# Substitutions in a nanobody against Bacteroidia PilT

The nanobody covers a patch near the N-terminus of its target, where an exposed strand lies beside short helices and hydrophobic side chains sit among glutamates. The target is the twitching motility protein PilT from Bacteroidia, or possibly one domain of it.

Target sequence: MIQVSFRFYEELNNYLPEELRQVWVESNIETKASIGEIIQSLGIPPDEIDLVLVNQQSKSLDYLLQDGDRVSIFPVFESFDLSEMNQLREKPLRNPSFILDVHLGRLCKYLRMLGWDTLYSNQYTPEQMIELSLQEKRILLSRSIQLTRHKQLTHAWWVRSSNPLEQLKDLVTRLDLSSQADPLTRCLNCNNKLISIDKTEVVGRLEDRTAKYYSEFFVCRKCDQIYWKGSHYENMVKFIEQHLQTVN

Starting nanobody: QVQLVESGGGLVQTGGSLRLSCAASGRTFEIFMMGWFRQAPGKEREFVSSITRKGIISFYANSVKGRFTISRDNAKNTVYLQMNSLKAEDTAVYYCAAIIIVAYTKGGYDFKYYWGQGTQVTVSS

In silico complex, binder last:
Amino acid sequence: MIQVSFRFYEELNNYLPEELRQVWVESNIETKASIGEIIQSLGIPPDEIDLVLVNQQSKSLDYLLQDGDRVSIFPVFESFDLSEMNQLREKPLRNPSFILDVHLGRLCKYLRMLGWDTLYSNQYTPEQMIELSLQEKRILLSRSIQLTRHKQLTHAWWVRSSNPLEQLKDLVTRLDLSSQADPLTRCLNCNNKLISIDKTEVVGRLEDRTAKYYSEFFVCRKCDQIYWKGSHYENMVKFIEQHLQTVN
Amino acid sequence: QVQLVESGGGLVQTGGSLRLSCAASGRTFEIFMMGWFRQAPGKEREFVSSITRKGIISFYANSVKGRFTISRDNAKNTVYLQMNSLKAEDTAVYYCAAIIIVAYTKGGYDFKYYWGQGTQVTVSS
């Protein structure tokens, strides 16, 4: 058994019982343990942590704690607010909807491709995005940490990665959304629900190769866009399957 | 829906020892972080010690470190507080607490505390 002192900073204290918050706490650790194992035993999500200092030196979560260590744990700049989950913890977040800033246009297409209600416009002001997030209970996603830290927001996510597929992976994993994906139900252009349509009604609008190899089609009645299960769809389904198996 | 019953309190002289026990019933004991709190007359309730669900790590207030040891036995649904080198300022009603996450809000957790009725510890000179 070893003695270690811990202090958790900023938003990480929201994952702790009140008595452990914002103070150095003295602790005994029964067996050899890594910082990551302690964080997991406290229920703190490890991807909410940016920096760990042990005796004022940066260490990874794999560091094995030693007697007399003083450990400071710091969060990422912003954490996801999921206050709508307050209603029932035994139910997963169902049918989330999103509003995205102008920098997230590719992520918007991926979210719509997978069936999620996603608002996006390069014409939205920050004030409009905040208002829509509050009024429609949409999770606000932004590359701007200042926007996601706005006091009025209850649901915001600071998107750290610049890679759209990494953005999607992080979001789907954190919100446990992979089982809720419903591809080919939303228009990529306008977010309207798609409807299934008989091939004979659209065949004159299809390229010969598409008409030859595909039989199932969907249309957006607002945009008049036609969709089918092509290579883009297959790649996205494969991406979700691979990351479900690797993220667990 | 957990009920907690403390025992082991009493009168002890300075430098003595006591072992408090808290038996839990009603819900699965393993889902709770367990803690001990105390309240002296005219003072606010204060944290003494806590222990995680599997007992991997325990925490202590600075005032009791090195003198008190918390432990739990999940097979017996019981948490213990071994109190050594007792001082007059340790005189208080000691409360057992079961602590569980009930909600996730604003990038954090809401916790619910279930409390026992308390047991008196009196340390005389």
């Amino acid at each position: 058994m070893i003695q270690v002192s811990f202090r958790f900073y900023e938003e990480l204290n929201n994952y702790l019982p009140e008595e452990l918050r914002q103070v150095w706490v003295e602790s005994n650790i029964e067996t050899k343990a890594s910082i990551g194992e302690i964080i997991q035993s406290l229920g703190i999500p490890p991807d909410e942590i940016d920096l760990v200092l042990v005796n004022q030196q940066s260490k990874s979560l794999d560091y094995l704690l030693q007697d007399g260590d003083r450990v400071s744990i710091f969060p990422v700049f912003e954490s996801f607010d999921l206050s709508e989950m307050n209603q029932l913890r035994e139910k997963p977040l169902r049918n989330p909807s999103f509003i995205l800033d102008v920098h997230l246009g590719r992520l918007c297409k991926y979210l719509r491709m997978l069936g999620w209600d996603t608002l996006y416009s390069n014409q939205y002001t920050p004030e409009q995005m905040i208002e829509l997030s509050l009024q429609e209970k949409r999770i606000l996603l932004s590359r701007s940490i200042q926007l996601t830290r706005h006091k009025q927001l209850t649901h915001a996510w600071w998107v750290r990665s610049s890679n759209p597929l990494e953005q999607l992976k992080d979001l789907v994993t954190r919100l446990d959304l992979s089982s809720q994906a419903d591809p080919l139900t939303r228009c990529l252009n306008c977010n309207n629900k798609l409807i299934s349509i008989d091939k004979t009604e659209v065949v004159g609008r299809l390229e010969d190769r598409t008409a030859k190899y595909y039989s199932e089609f969907f249309v957006c009645r607002k945009c008049d866009q036609i969709y089918w299960k092509g290579s883009h769809y297959e790649n996205m389904v494969k991406f979700i399957e691979q990351h479900l198996q690797t993220v667990n | 829906q957990v009920q907690l019953v403390e025992s082991g309190g009493g009168l002890v002289q300075t430098g003595g020892s006591l072992r408090l026990s808290c038996a839990a019933s009603g819900r699965t004991f393993e889902i709770f972080m367990m803690g001990w709190f105390r309240q002296a007359p005219g003072k606010e309730r204060e944290f003494v010690s806590s222990i995680t669900r599997k007992g991997i790590i325990s925490f202590y207030a600075n005032s009791v470190k090195g003198r008190f040891t918390i432990s739990r036995d999940n097979a017996k649904n019981t948490v213990y507080l071994q109190m050594n080198s007792l001082k007059a300022e340790d005189t208080a009603v000691y409360y057992c607490a079961a602590i569980i996450i009930v909600a996730y809000t604003k990038g954090g957790y809401d916790f619910k505390y279930y409390w026992g009725q308390g047991t008196q510890v009196t340390v005389s000179s």

Numbering is sequential along each chain and follows no antibody scheme. All structures and binding outcomes here are computational estimates, and none has been measured.

In the starting model, CDR2 and the adjoining framework pair with the backbone of target Glu26, Asn28 and Glu30. CDR3 covers target Asn14 through Glu19 and reaches Gly43, while framework Phe37 and Phe47 rest against target Glu19. This design is the first lead.

## Asp110Glu

Predicted affinity for the target improves after Asp110Glu. This CDR3 position makes no lasting target contact with either side chain. The charge stays the same and the pose shifts, but the contacts do not explain the gain. The mutant becomes the current lead.

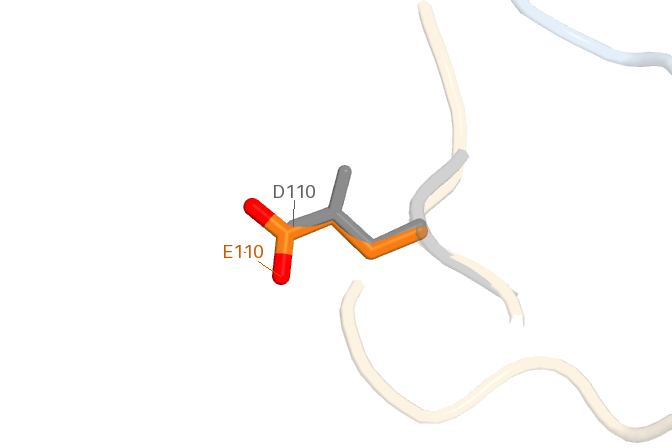
Asp110Glu, with the old side chain gray and the new one orange; target residues, blue in close-ups, are too distant to appear here. Dashes in these pictures mark polar contacts in a single prediction; a bond that most other predictions lack is treated as absent in the text.

## Thr52Val

With Thr52Val, the modelled association seems to improve. Threonine and valine both only graze target Ser41 and Leu42 from this CDR2 position, but binder Ile56 gains packing against target Ile38. Replacing a hydroxyl with a methyl may suit this partly hydrophobic spot. Val52 joins Glu110 in the current lead.

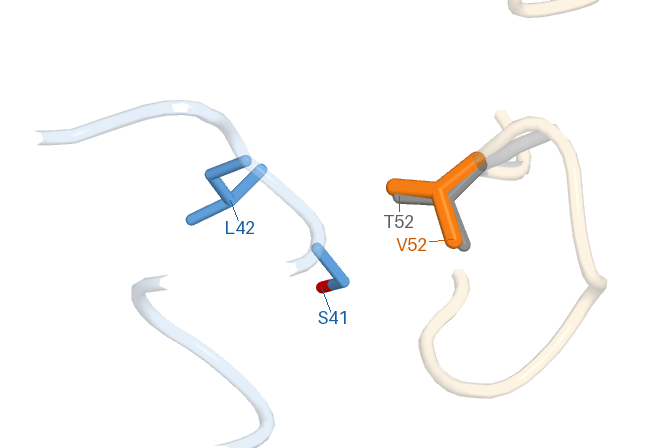
Thr52Val, overlaid beside target Ser41 and Leu42.

## Tyr104Gly

In predicted binding, Tyr104Gly makes the nanobody far inferior to the current lead. Neither residue has a steady target contact at this CDR3 position. However, the pose moves, and binder Tyr109 loses its backbone hydrogen bond with target Asn14, along with its hydrogen bond and packing at Gly43. The tyrosine may support a loop shape that flexible glycine cannot maintain. Tyr104 stays.

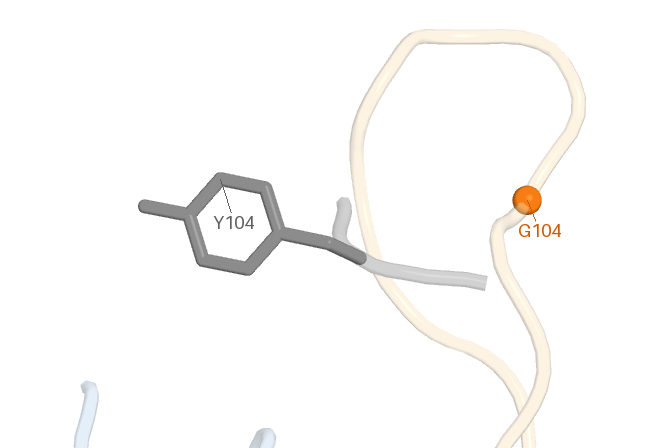
Tyr104Gly in overlay, with no target residue near enough to draw.

## Ser50Phe

The substitution Ser50Phe leaves computed binding about the same. In CDR2, serine only brushes target Leu20, whereas phenylalanine lies against Pro17, Glu19 and Leu20 in a shifted pose. The cost of accommodating the ring may offset the added packing. The lead keeps Ser50.

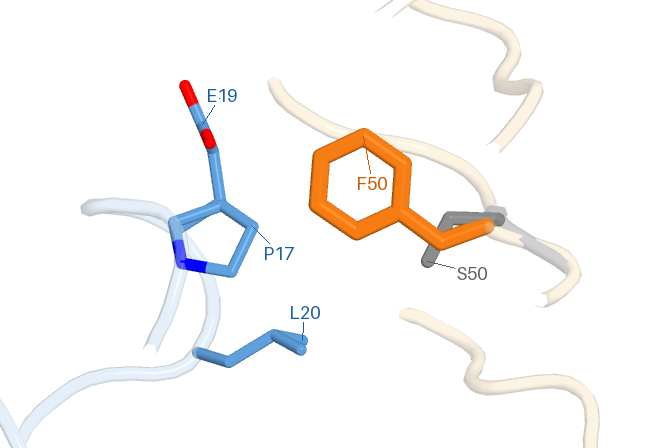
Ser50Phe, shown with target Pro17, Glu19 and Leu20.

## Phe32His

For Phe32His, the model expects binding to rise. The CDR1 phenylalanine has no persistent target contact, while histidine hydrogen-bonds to the backbone of target Leu42. Its ring offers a polar group that phenylalanine lacks, which plausibly accounts for the gain. The current lead now carries Phe32His/Thr52Val/Asp110Glu.

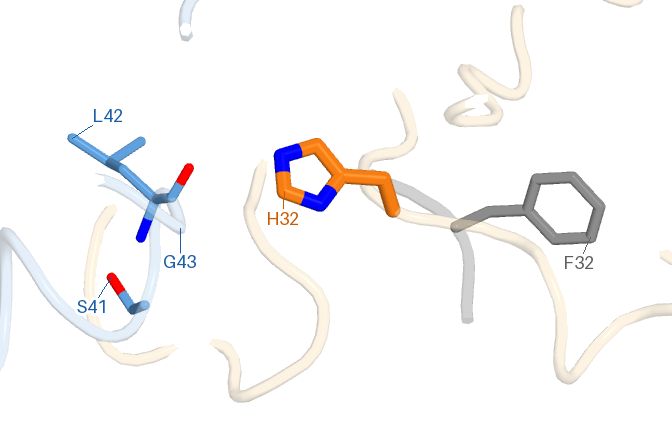
Phe32His, overlaid near target Ser41, Leu42 and Gly43.

## Tyr109Gln

After Tyr109Gln, the complex is predicted to stay about as strong as before. Glutamine preserves this CDR3 position's backbone hydrogen bond with target Asn14 and its packing against Tyr15 and Gly43. It trades the hydrogen bond to Gly43 for bonds to the backbone of target Tyr15 and Leu42, while binder His32 loses its own bond to Leu42. These changes may cancel, and Tyr109 is retained.

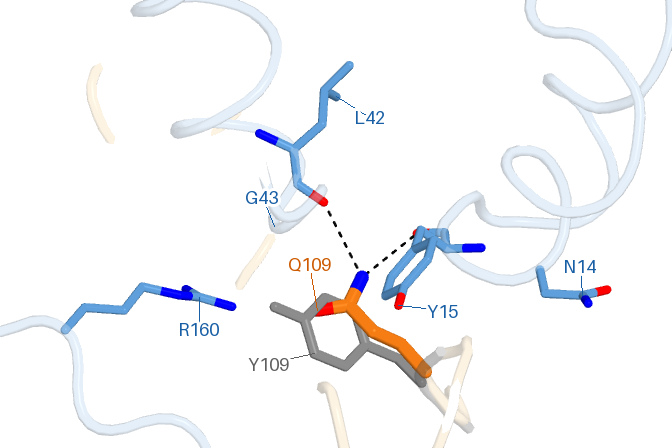
Tyr109Gln amid target Asn14, Tyr15, Leu42, Gly43 and Arg160.

## Gly55Ser

Predicted affinity after Gly55Ser is essentially unchanged. This CDR2 position exchanges a glancing contact with target Glu30 for an equally faint one with Met1. Elsewhere, binder Arg27 gains a hydrogen bond to target Tyr214, packing against Ser231 and a salt bridge with Glu234, without evident benefit. The substitution is not carried forward.

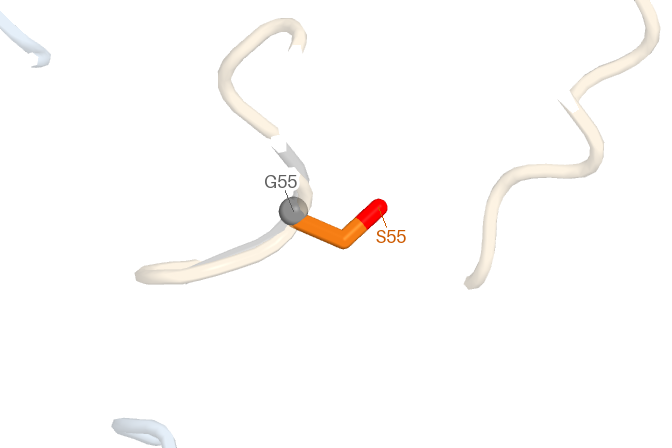
Gly55Ser in overlay, with no target residue within drawing range.

## Tyr113Phe

With Tyr113Phe, the modelled association seems to deteriorate. The CDR3 tyrosine hydrogen-bonds to the backbone of target Glu18 and to Glu19, against which it also packs. Phenylalanine lacks the hydroxyl and merely skims Pro17 and Glu19 as the pose shifts. The hydroxyl probably fastens this end of the loop to the acidic helix, and the lead keeps it.

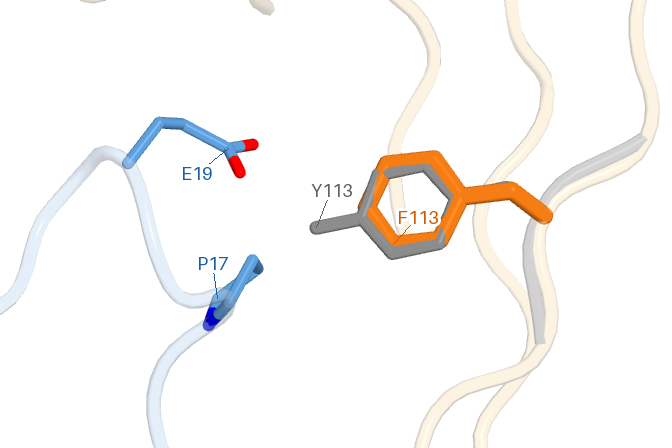
Tyr113Phe, overlaid beside target Pro17 and Glu19.

## Gly55Glu

Gly55Glu is predicted to put the binder on par with the current lead. Like serine, glutamate grazes target Met1 in place of Glu30. Binder Ile56 moves its packing from target Glu30 to Glu37, and binder Met33 picks up target Leu20. Position 55 appears peripheral enough to accept either replacement. Gly55 remains.

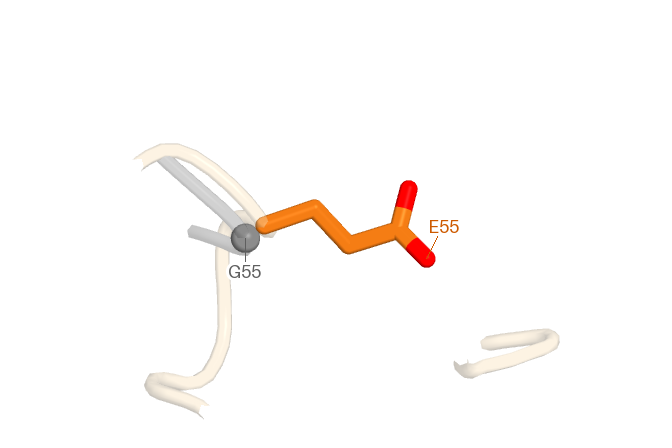
Gly55Glu, with no target residue close enough to show.

## Ser58Gly

The binder receives Ser58Gly, and the computed outcome for binding is no real change. Both residues make the same backbone hydrogen bond from CDR2 to target Asn28. Such pairing needs no side chain, which likely explains the tolerance. The lead is unchanged.

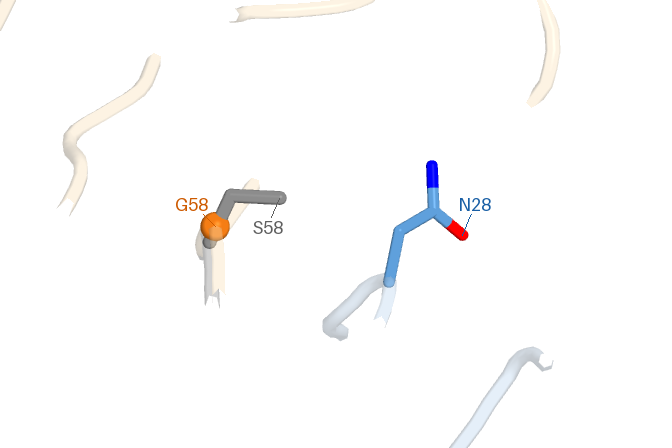
Ser58Gly, overlaid next to target Asn28.

## Phe111Gly

For Phe111Gly, the model expects binding to fall sharply. The CDR3 ring rests on target Tyr15, Leu16 and Pro17, and glycine keeps none of these contacts. The pose shifts, and binder Tyr109 loses its hydrogen bond and packing at target Gly43. Phe111 appears to be a hydrophobic anchor that also positions its neighbours, and it stays.

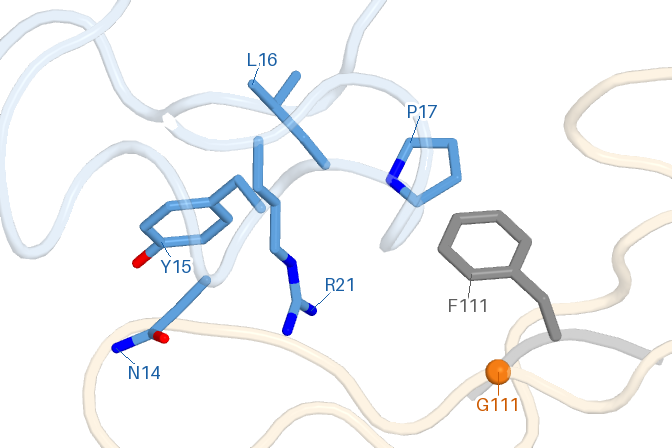
Phe111Gly with target Asn14, Tyr15, Leu16, Pro17 and Arg21.

## Ile56Trp

Owing to Ile56Trp, the complex is predicted to weaken. In CDR2, isoleucine packs against target Glu30, Ala33 and Ile38. Tryptophan keeps the backbone bond with Glu30 and spreads over Ile29, Ala33, Glu37, Ile38 and Ser41. Binder Met33 and Ser58 also gain contacts, but neighbouring Ile57 loses its packing against target Phe6, Ser27 and Ile29. The bulky ring may dislodge a more valuable neighbour, and the mutant is set aside.

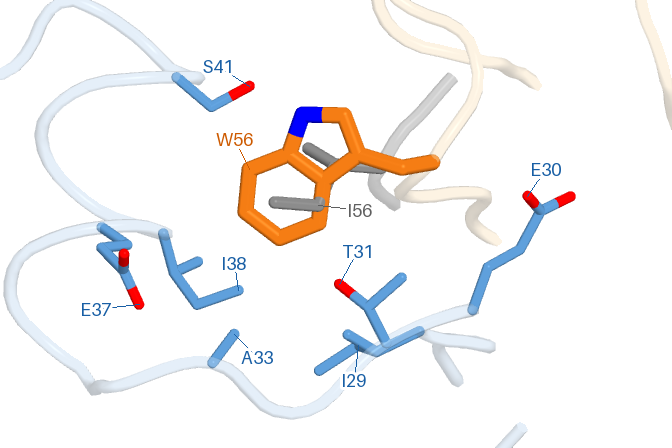
Ile56Trp among target Ile29, Glu30, Thr31, Ala33, Glu37, Ile38 and Ser41.

## Val52Leu

Expected affinity after Val52Leu is about the same. In the current lead, valine sits against target Ser41, and the longer leucine also reaches Leu42. Binder Arg72 gains a salt bridge with target Glu30 and nearby packing rearranges, but binder His32 loses its hydrogen bond to target Leu42. The exchange looks roughly even, and Val52 is kept.

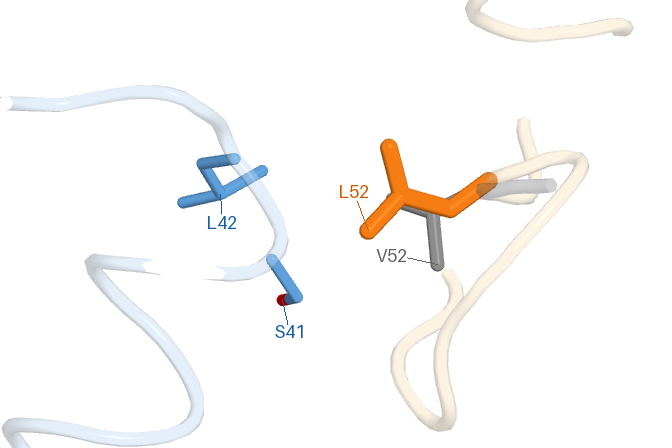
Val52Leu, shown with target Ser41 and Leu42.

## Ile57Met

With Ile57Met, the computed association seems to worsen. Methionine retains this CDR2 position's contacts with target Phe6, Ser27, Ile29 and Ile38 and adds Leu42, so the contacts alone do not explain the decline. Branched isoleucine may fit this hydrophobic site more snugly, with less flexibility to lose on binding. Ile57 stays.

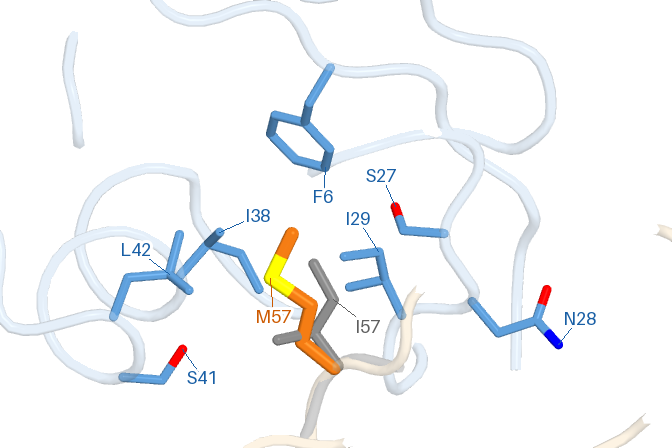
Ile57Met among target Phe6, Ser27, Asn28, Ile29, Ile38, Ser41 and Leu42.

## Phe59Met

In modelled binding, Phe59Met leaves the nanobody level with the current lead. Methionine keeps the CDR2 ring's contacts with target Leu20, Val25 and Leu42 but loses Ser27. The pose shifts, and binder Met33 settles against target Leu20 and Leu42. Hydrophobic coverage may matter more here than aromaticity. The lead retains Phe59.

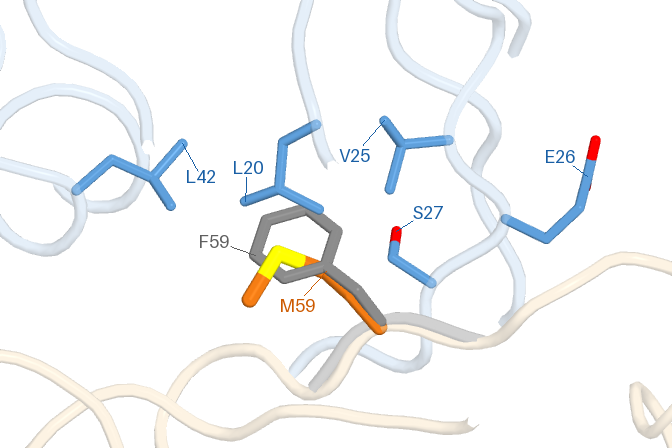
Phe59Met with target Leu20, Val25, Glu26, Ser27 and Leu42.

## Tyr109Ile

The substitution Tyr109Ile brings no appreciable change in predicted binding. Isoleucine keeps the backbone bond with target Asn14 and the packing against Tyr15 and Gly43. It lacks the hydrogen bond to the Gly43 backbone, which binder Tyr104 now supplies. Together with the glutamine mutant, this suggests that position 109 needs no ring while its backbone bond and packing persist. The substitution is not adopted.

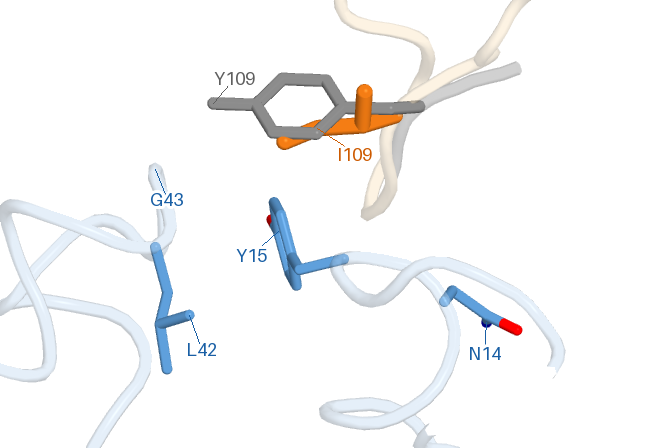
Tyr109Ile beside target Asn14, Tyr15, Leu42 and Gly43.

## Phe32His/Thr52Val/Asp110Glu

The best design overall carries Phe32His/Thr52Val/Asp110Glu. Its predicted binding is far better than that of the starting nanobody, and its interface is modelled with confidence.

Final sequence: QVQLVESGGGLVQTGGSLRLSCAASGRTFEIHMMGWFRQAPGKEREFVSSIVRKGIISFYANSVKGRFTISRDNAKNTVYLQMNSLKAEDTAVYYCAAIIIVAYTKGGYEFKYYWGQGTQVTVSS

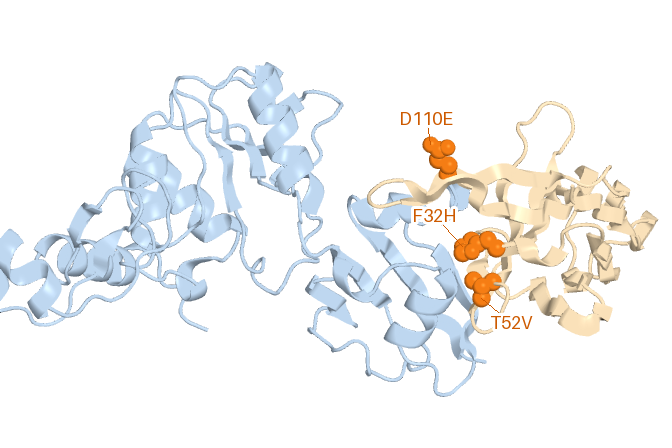
The whole complex, with the target pale blue, the binder pale orange and the Phe32His/Thr52Val/Asp110Glu side chains as orange spheres.

## What this target wants from a binder

The predictions favor a binder whose positions 56, 58 and 60 pair with the backbone of target Glu30, Asn28 and Glu26, with hydrophobic side chains alongside. Isoleucine is preferred over the alternatives tried at binder positions 56 and 57, while position 59 accepts phenylalanine or methionine. In CDR3, they favor Phe111 over target Tyr15 to Pro17, the Tyr113 hydroxyl at target Glu18 and Glu19, and Tyr104 as a probable loop support. Framework Phe37, Phe47 and Lys65, which forms a salt bridge with target Glu26, also line the interface but are untested.

Near target Ser41 and Leu42, the models favor a hydrogen-bonding histidine at binder position 32 and an aliphatic residue at 52. They also prefer glutamate at 110, for reasons the contacts leave open. Binder positions 50, 55, 58 and 109 tolerate the replacements tried. The predictions argue against glycine at 104 or 111, removal of the hydroxyl at 113, tryptophan at 56 and methionine at 57, even though the latter two touch more of the target.